# Walking a Helical Binder Across a NO VEIN-Like Domain

The target is the Protein NO VEIN C-terminal domain-containing protein from Cyclobacterium.

Target sequence: MNDSTTNDFVNFELDGREKAIDFLNRLKFTNLASTVNPFDTFDLIGFSNKSEPCVIEVKTRNVNIDSYPDVLIEKHKFESLIQYTDLGFIPLYLCIYKDGIILFNLKNEKEKNLIVSPVDCPSTTVETKSITKKDCYFLKPSIKGTFKNETTNIT

Starting binder sequence: NIEERIEQIQEAMQRGYELQMKEAEESGEDDEELNEQLKLAEKWQKRLNKKASKKGYKVFKFKKKQ

Co-folded model of the target and the binder:
């Protein structure tokens, strides 16, 4: 009837993809679809409002947009996504925050002088207790790529 | 691995194509926007096949069977 359990990890991830689809629909994206395999290199595919094909990686962050000055992306993820430009696709990095969305065009970000920084990251498995350094890029959000939620409900 | 990336894209595009056809059938309406979106997907599938063929990789076309 009504929702009974809201504490599942799976619901958190599914909610992120649905939020991304809703957002991209408002930007007039078409032909949106999720990938079939959860370990694929991107989460969504679609066409921009200019009919350009895109692959989209979605990242949910449980903080506000202004909590950090830059947005982190692992170097291997960035480089994997950028390779789709060889096939004529634009790789987008869509970050969902508590109070909005930041959207990056990674093709444009590659034209900048990105600096690799090692960042301490835990391994992803349940039994791992190791901390490993992963190479990351820090992306600087732009005004045009930042979409804050309207706050009319807050007064 | 470029072949895996081509396969991932083809599967995702095939799924999007099928979802839009299903939406058009369920609406029972002749929607020009949906038809243009289907043609766009078909156009890009052909372009993807040409790029893969030029590099000597095997390619698949959209499957309409069944």
């Amino acid at each position: 009837m009504n929702d009974s359990t809201t504490n599942d990890f799976v619901n958190f991830e599914l909610d992120g993809r649905e939020k991304a689809i809703d957002f991209l629909n408002r930007l007039k994206f078409t032909n949106l679809a999720s990938t079939v395999n959860p370990f694929d290199t991107f989460d969504l595919i679609g066409f921009s409002n200019k009919s350009e094909p895109c692959v989209i990686e979605v990242k949910t962050r449980n903080v506000n947009i202004d909590s950090y000055p830059d947005v982190l992306i692992e170097k291997h993820k960035f480089e994997s996504l950028i390779q789709y430009t060889d096939l004529g696709f634009i790789p987008l990095y869509l970050c969902i925050y508590k109070d909005g969305i930041i959207l990056f065009n990674l093709k444009n970000e590659k034209e900048k002088n990105l600096i690799v920084s090692p960042v301490d990251c835990p391994s992803t498995t349940v039994e791992t207790k190791s901390i490993t350094k992963k190479d990351c890029y820090f992306l600087k959000p732009s005004i045009k790529g930042t979409f804050k939620n309207e706050t009319t409900n807050i007064t | 691995n470029i072949e895996e990336r081509i396969e991932q894209i083809q599967e995702a595009m095939q799924r999007g194509y099928e979802l839009q056809m299903k939406e058009a059938e369920e609406s029972g309406e002749d929607d020009e926007e949906l038809n243009e979106q289907l043609k766009l997907a078909e156009k890009w599938q052909k372009r993807l096949n040409k790029k893969a063929s030029k590099k000597g990789y095997k390619v698949f076309k959209f499957k309409k069977k069944q």

Every structure and every verdict on binding below comes from computation, a structure prediction model judging its own interfaces, and none was measured at the bench.

## p.Ile9Arg + p.Ala41Lys

The first variant changes the starting design, which serves as the incumbent until something replaces it. Ile9, on the binder's first helix, rests against the target's Phe42, Tyr84 and Phe89. Ala41, on the second helix, only grazes the target's Asn31 and Phe47.

The variant scores far below the incumbent, which stays. The model settles on no reliable pose, so new contacts cannot be read. A likely reason is that Arg9 brings a positive charge to a largely nonpolar, aromatic patch, though Lys41 may contribute.

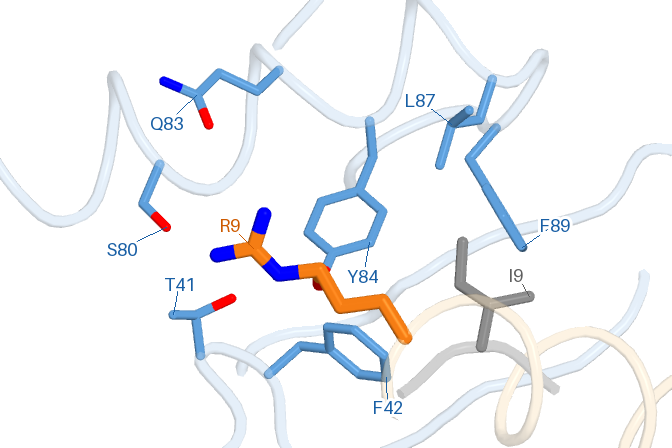
Close-up of p.Ile9Arg, with the old side chain in gray, the new one in orange and target residues, including Phe42, Tyr84 and Phe89, in blue. Here and below, any dashes link polar atoms that lie close in one sampled model; the text goes by what most predictions agree on, which may be fewer bonds.

## p.Arg5Ala + p.Gln37Leu + p.Leu40Phe + p.Ala41Gly

In helix 1, Arg5 hydrogen-bonds to the target's Ser80 and Gln83 and lies along Gln83 and Tyr84. In helix 2, Gln37 sits on Thr30 while its backbone hydrogen-bonds to Asn31; Leu40 covers Phe47 and Ser51; Ala41 lightly meets Asn31 and Phe47.

The calculation strongly disfavors this variant, and the incumbent is kept. Its pose is too uncertain to interpret. Ala5 cannot make the hydrogen bonds of Arg5's side chain, which may be part of the problem, but four mutations arrive together and none can be blamed alone.

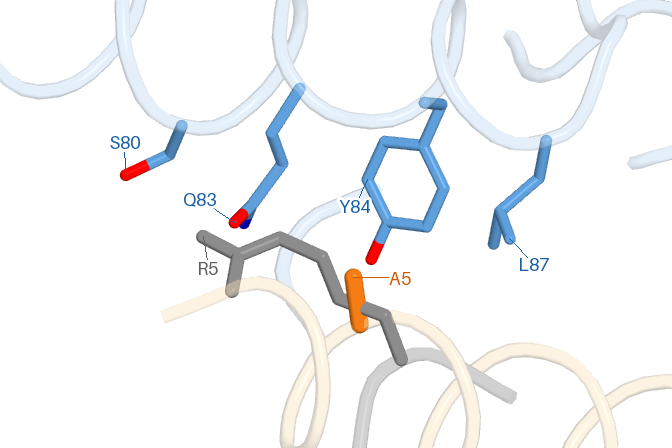
Close-up of p.Arg5Ala beside the target's Ser80, Gln83, Tyr84 and Leu87.

## p.Arg15His + p.Gly16Phe

Both positions lie further along helix 1, near a target loop. Arg15 has slight contact with the target's Ala33, Ser34 and Val36, and Gly16 with Ala33.

Predicted binding is reduced, and the incumbent holds. No trustworthy arrangement emerges for either new residue. Phe16 is far bulkier than glycine, so crowding against the loop is a plausible cause, with the effect of His15 unresolved.

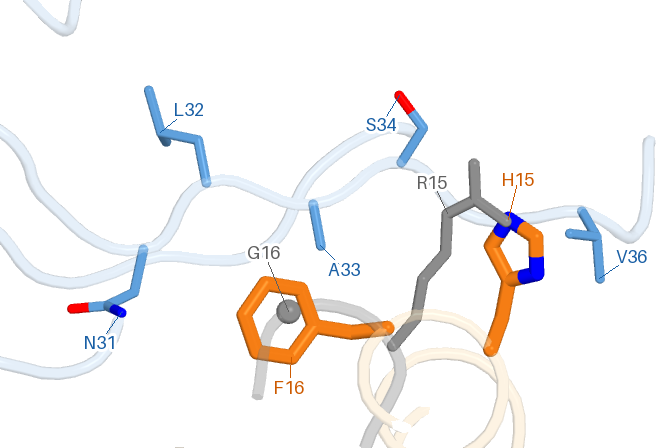
Close-up of p.Arg15His and p.Gly16Phe near the target's Asn31, Leu32, Ala33, Ser34 and Val36.

## p.Met13Asp + p.Arg15Tyr

Met13, on helix 1, makes light contact with the target's Ile45, Phe47 and Phe89. Arg15 is again the residue beside Ala33, Ser34 and Val36.

This variant scores far below the incumbent, which remains in place. The model offers no dependable pose. Asp13 would set a negative charge among nonpolar target side chains, a probable penalty, although Tyr15 changes at the same time.

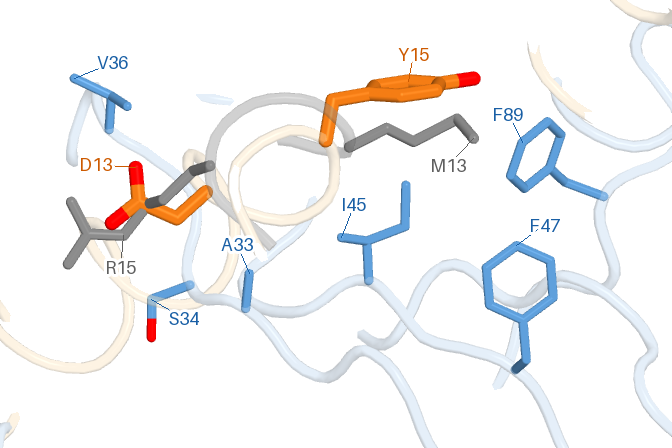
Close-up of p.Met13Asp and p.Arg15Tyr, laid onto the earlier design's pose, near the target's Ala33, Val36, Ile45, Phe47 and Phe89.

## p.Ile2Tyr + p.Ile6Leu + p.Ile9Trp + p.Ala12His

All four mutations fall on helix 1. Ile2 and Ile6 both rest on the target's Leu87, Ile9 on Phe42, Tyr84 and Phe89, and Ala12 on Phe42 and Ile45.

Predicted binding is greatly reduced, so the incumbent is unchanged. Contacts cannot be assigned with confidence. Trp9 and His12 are both larger than the residues they replace, and the added bulk may not fit, but the four effects cannot be separated.

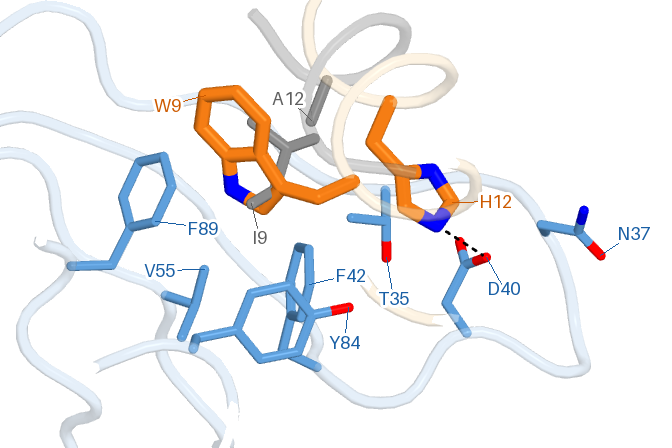
Close-up of p.Ile9Trp and p.Ala12His near the target's Phe42, Val55, Tyr84 and Phe89.

## p.Ile9Leu + p.Gln37Asn

Ile9 lies against the target's Phe42, Tyr84 and Phe89. Gln37 sits on Thr30, and its backbone hydrogen-bonds to Asn31.

The calculation strongly favors this variant, which becomes the incumbent. Leu9 keeps all three earlier contacts and adds Leu87, while Asn37 preserves those of Gln37. Elsewhere, Met13 now rests on Ile45 and Phe89, and Trp44 reaches Phe89, while Arg5 loses its hydrogen bond to Ser80. Leucine is nonpolar like isoleucine but differently shaped, which may suit this patch better; the pairing leaves Asn37's share open.

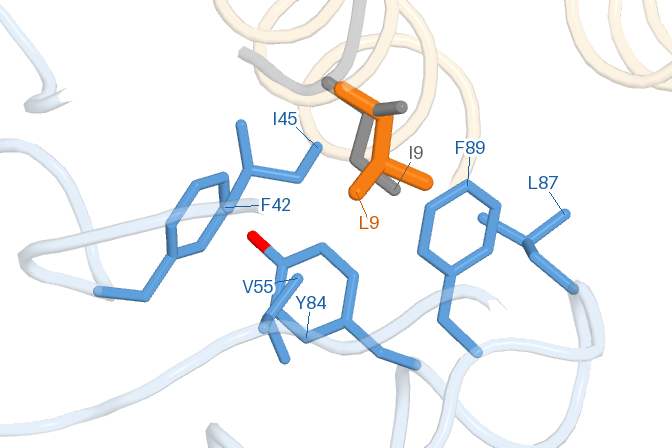
Close-up of p.Ile9Leu among the target's Phe42, Tyr84, Leu87 and Phe89.

## p.Gln8Met + p.Leu19Ser

Gln8, on helix 1, hydrogen-bonds to the target's Thr41 and Tyr84 and lies on Phe42. Leu19, near the end of that helix, skims Leu32 and Ala33.

This one is disfavored by the calculation, and the incumbent stays. Met8 touches Asp40 and Phe42 but makes no hydrogen bond, while Ser19 has no lasting contact with the target. The loss of polar partners at position 8 is a reasonable explanation, though Ser19 could matter too.

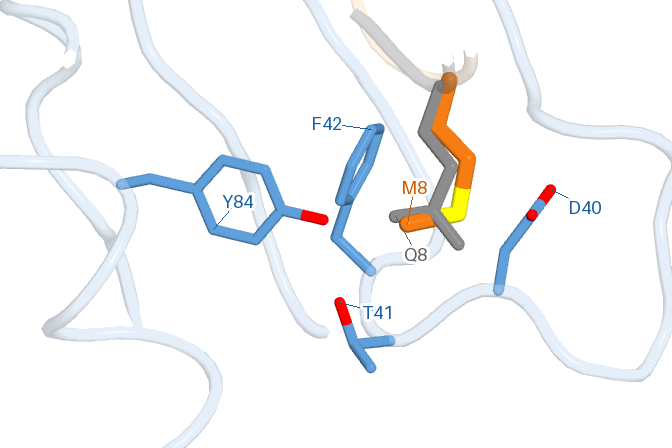
Close-up of p.Gln8Met near the target's Asp40, Thr41, Phe42 and Tyr84.

## p.Gln20Tyr + p.Asn37Thr + p.Trp44Leu + p.Lys51His

Gln20, on helix 1, lies against the target's Asn31. On helix 2, Asn37 rests on Thr30 with its backbone hydrogen-bonded to Asn31, Trp44 spans Phe47, Pro53, Gly88 and Phe89, and Lys51 lies on Leu87.

The variant scores far below the incumbent, which is retained. Its predicted placement is unreliable. Leu44 is smaller than tryptophan and probably covers less of that broad surface, but three other mutations cloud the verdict.

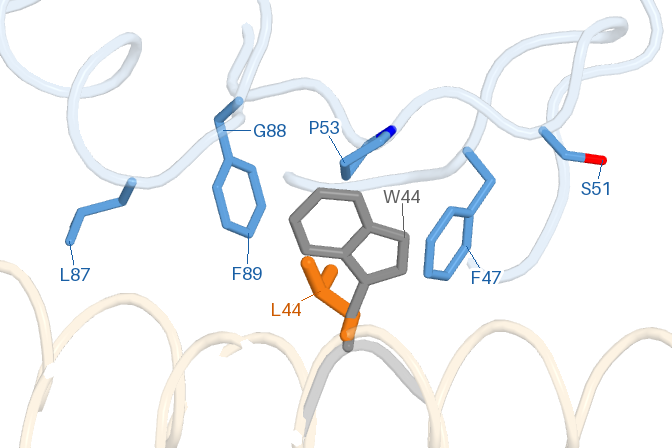
Close-up of p.Trp44Leu near the target's Phe47, Pro53, Gly88 and Phe89.

## p.Arg5Ser + p.Leu9Val + p.Arg15Thr + p.Trp44Gln

Arg5 hydrogen-bonds to the target's Gln83 and lies on Gln83 and Tyr84. Leu9 meets Phe42, Tyr84, Leu87 and Phe89. Arg15 now rests on Ala33 and Val36, with a side-chain hydrogen bond to Ser34's backbone. Trp44 covers Phe47, Pro53, Gly88 and Phe89.

Predicted binding falls sharply, and the incumbent survives. There is no firm pose to examine. Every replacement is smaller than its predecessor, so lost coverage is a likely common theme, without showing which loss matters most.

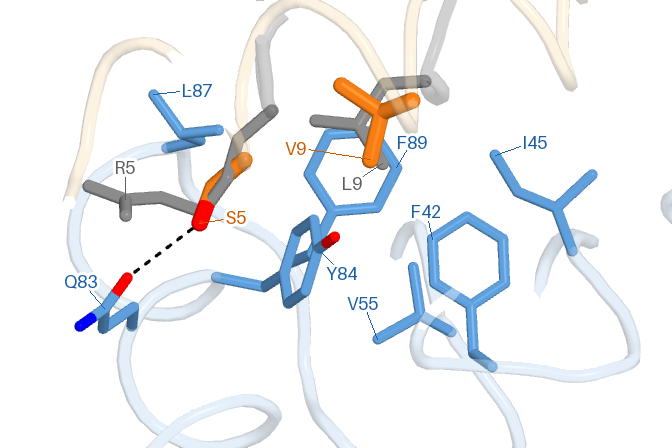
Close-up of p.Arg5Ser and p.Leu9Val near the target's Phe42, Gln83, Tyr84, Leu87 and Phe89.

## p.Ile6Trp + p.Arg15Tyr + p.Leu40Glu + p.Leu48Arg

Ile6 rests on the target's Leu87, and Arg15 engages Ala33, Ser34 and Val36 as before. On helix 2, Leu40 lies against Phe47 and Ser51, and Leu48 against Leu87 and Phe89.

The calculation disfavors this variant by a wide margin, leaving the incumbent in place. The model is unsure how the two proteins would meet. Glu40 and Arg48 put charges where leucines faced largely nonpolar target residues, a plausible cause among four simultaneous mutations.

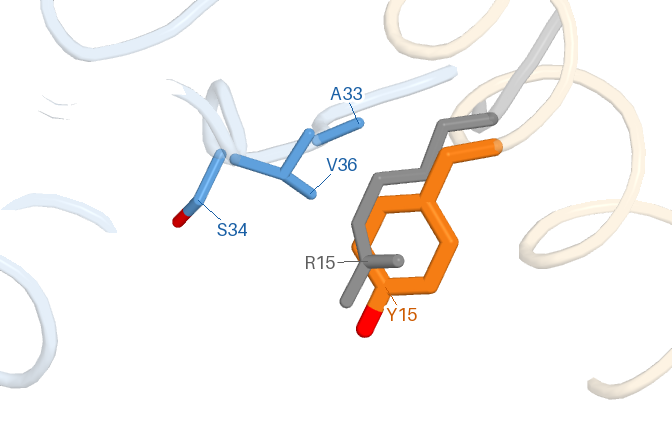
Close-up of p.Arg15Tyr, laid onto the earlier design's pose, near the target's Ala33, Ser34 and Val36.

## p.Ala41Val + p.Phe62Leu

Ala41 just brushes the target's Asn31 and Phe47. Phe62, in a loop of the binder, has no lasting target contact.

The variant scores above the incumbent and takes its place. Val41 now rests firmly on both Asn31 and Phe47, whereas Leu62 remains away from the target. Valine's larger nonpolar side chain probably fills space that alanine leaves open, though the pair was not tested separately.

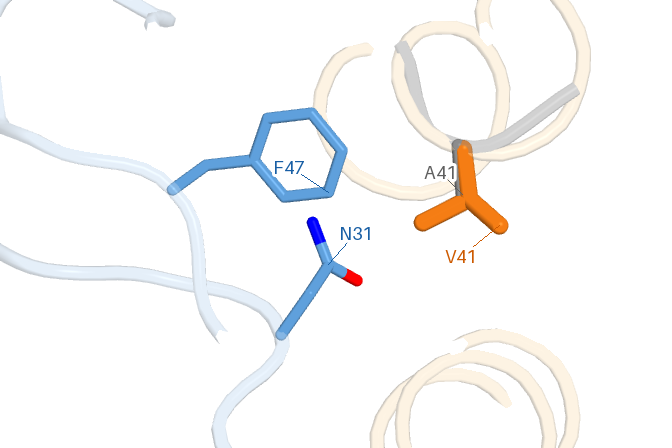
Close-up of p.Ala41Val near the target's Asn31 and Phe47.

## p.Gln8Ser + p.Met13Leu + p.Gly16Ala + p.Leu19Asn

Four helix 1 residues change. Gln8 hydrogen-bonds to the target's Tyr84 and lies on Phe42; Met13 rests on Ile45, Phe47 and Phe89; Gly16 lightly touches Asn31, Leu32 and Ala33; Leu19 sits on Ala33.

Predicted binding is improved, and this variant becomes the incumbent. Ser8 hydrogen-bonds to Asp40 and still touches Phe42. Leu13 keeps Ile45 and Phe47 but not Phe89, Ala16 lies against Asn31, and Asn19's side chain hydrogen-bonds to Leu32's backbone. In exchange, Gln20 loses a hydrogen bond to Asn31's backbone, and Val41 its contact with Phe47. The new polar contacts may outweigh these losses, but no single mutation can claim the gain.

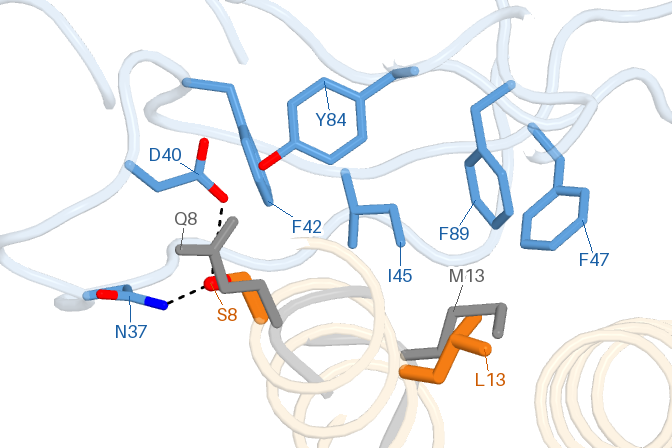
Close-up of p.Gln8Ser and p.Met13Leu near the target's Asp40, Phe42, Ile45, Phe47 and Tyr84.

## p.Ala16Leu + p.Gln20Asp + p.Leu40Phe + p.Leu48Asn

Ala16 rests on the target's Asn31, to which Gln20 hydrogen-bonds. Leu40 covers Phe47 and Ser51, and Leu48 covers Leu87 and Phe89.

This variant lands far below the incumbent, which stays. No pose is secure enough to compare. Asn48 would place a polar group against nonpolar Leu87 and Phe89, one likely cost, with the other three unresolved.

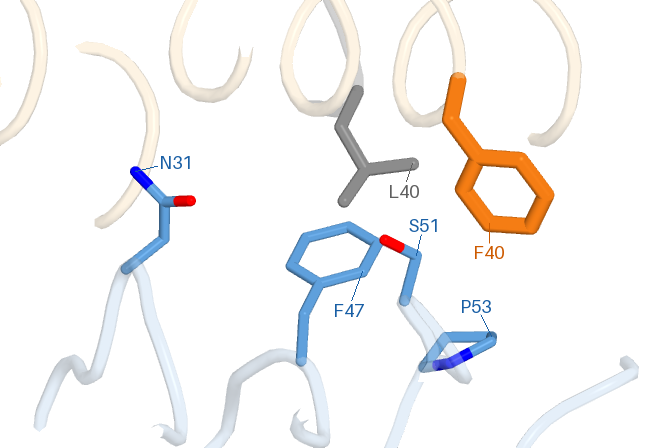
Close-up of p.Leu40Phe near the target's Asn31, Phe47, Ser51 and Pro53.

## p.Ser8Pro + p.Glu11Arg + p.Arg15Asn + p.Gln20Ser

Ser8 hydrogen-bonds to the target's Asp40 and touches Phe42. Glu11 has no steady partner, Arg15 lightly contacts Ala33 through Val36, and Gln20 hydrogen-bonds to Asn31.

Predicted binding is reduced, and the incumbent continues. Pro8 touches Asp40 and Phe42 without a hydrogen bond. Arg11 skims Val36, Asn15's side chain hydrogen-bonds to Ser34's backbone, and Ser20 retains the bond to Asn31. Losing the polar link to Asp40 may explain the result, since the other contacts are kept or gained.

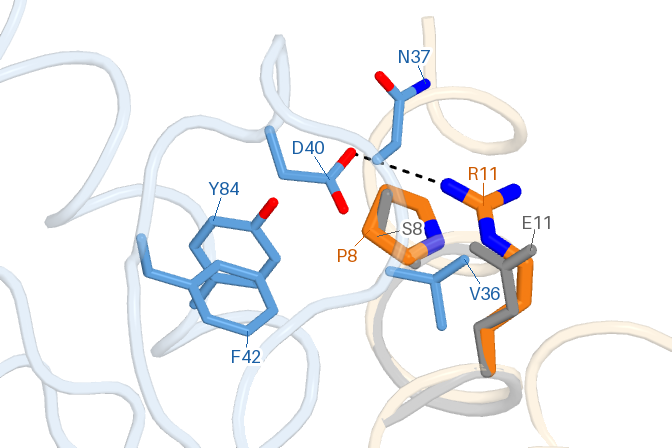
Close-up of p.Ser8Pro and p.Glu11Arg near the target's Val36, Asp40, Phe42 and Tyr84.

## p.Ser8Gly + p.Gln20Tyr + p.Leu40Ile + p.Trp44Tyr

Ser8 and Gln20 hold their hydrogen bonds to the target's Asp40 and Asn31. Leu40 rests on Phe47 and Ser51, and Trp44 on Phe47, Pro53, Gly88 and Phe89.

The calculation strongly disfavors the change, so the incumbent remains. Gly8 merely grazes Asp40 and Phe42, and Ile40 loses Ser51. Tyr44 gives up Gly88 and Phe89 while its side chain hydrogen-bonds to Ser51's backbone; Tyr20 lies on Asn31 and hydrogen-bonds to its backbone. Asn19 also loses its bond to Leu32, and Leu48 its contact with Phe89. The smaller side chains at positions 8 and 44 probably cover too little, but the contributions are mixed.

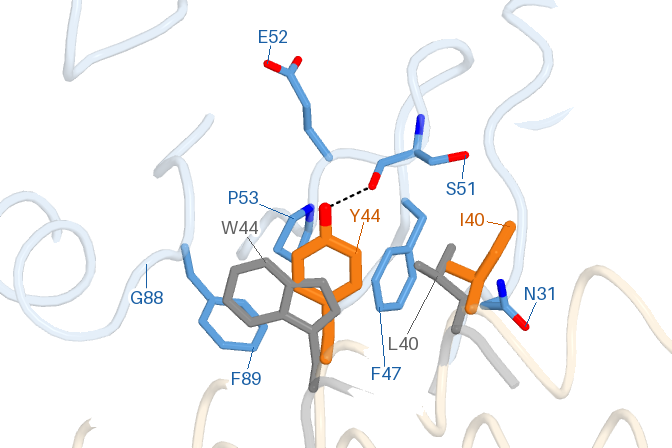
Close-up of p.Leu40Ile and p.Trp44Tyr near the target's Phe47, Ser51, Pro53, Gly88 and Phe89.

## p.Ser8Gln + p.Arg15Asn

Ser8 hydrogen-bonds to the target's Asp40 and touches Phe42; Arg15 lightly meets Ala33, Ser34, Thr35 and Val36.

The variant scores below the incumbent, which is kept. Gln8 lies on Asp40 and Phe42 and hydrogen-bonds to Tyr84 instead, while Asn15's side chain bonds to Ser34's backbone. Leu48 loses Leu87. That lost nonpolar contact may contribute, but the contacts do not fully explain the drop.

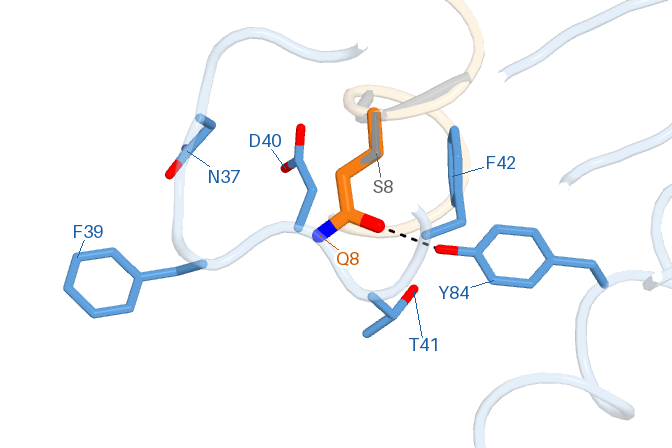
Close-up of p.Ser8Gln near the target's Asp40, Thr41, Phe42 and Tyr84.

## p.Ile2Phe + p.Leu9Phe + p.Asn37Tyr + p.Val41Gly

Ile2 rests on the target's Leu87, and Leu9 on Phe42, Tyr84, Leu87 and Phe89. Asn37 lies on Thr30 with its backbone bonded to Asn31, which Val41 also touches.

Predicted binding is much reduced, and the incumbent stands. The pose is unresolved. Three larger aromatic residues may crowd the surface while Gly41 gives up valine's side chain, but the combination hides their separate effects.

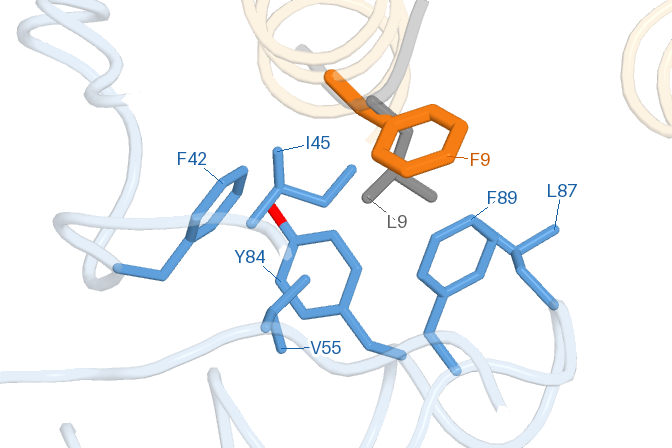
Close-up of p.Leu9Phe, laid onto the earlier design's pose, near the target's Phe42, Tyr84, Leu87 and Phe89.

## The final design

The overall best is the variant that introduced Ser8, Leu13, Ala16 and Asn19, built on the earlier Leu9, Asn37, Val41 and Leu62. It scores far above the starting design, and its predicted interface is confident.

Final binder sequence: NIEERIESLQEALQRAYENQMKEAEESGEDDEELNENLKLVEKWQKRLNKKASKKGYKVFKLKKKQ

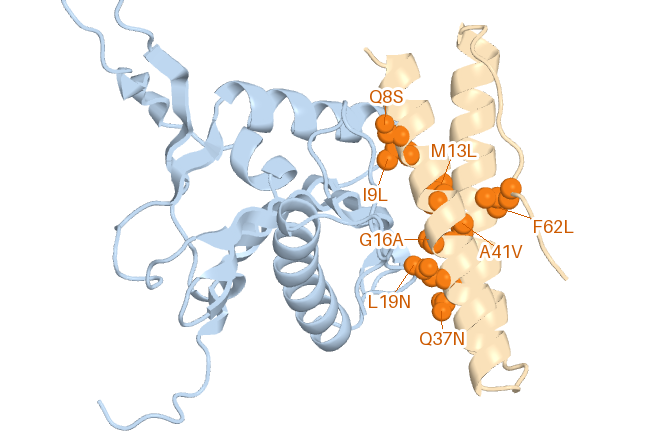
The whole final complex, with the target in pale blue, the binder in pale orange and the side chains that differ from the start as orange spheres.

## What this target wants from a binder

The predictions favor a nonpolar core shared by two helices. Leu9 is its centre, against the target's Phe42, Tyr84, Leu87 and Phe89; arginine there is disfavored, as are the combinations carrying valine, phenylalanine or tryptophan. Ile2, Ile6, Ala12, Leu13, Leu40 and Leu48 extend this surface, and every combination placing a charge at 13, 40 or 48 scores far lower. Trp44 appears to need its full breadth, since the sets with leucine, glutamine or tyrosine all fall well short.

Around that core, the predictions favor selective polar contacts: Arg5 with Gln83, Ser8 with Asp40, Asn19 with Leu32's backbone and Gln20 with Asn31. Position 16 seems to prefer a small residue, and Val41 is a better-supported choice than alanine, glycine or lysine. Arg15 is best left alone for now, because every set that replaces it scores lower, even when asparagine gains a hydrogen bond.

Avoid charge in the nonpolar patch, excess bulk near the Asn31–Ala33 loop and trimming at Trp44. Most of these lessons come from mutations made together, so single changes would be the natural next test.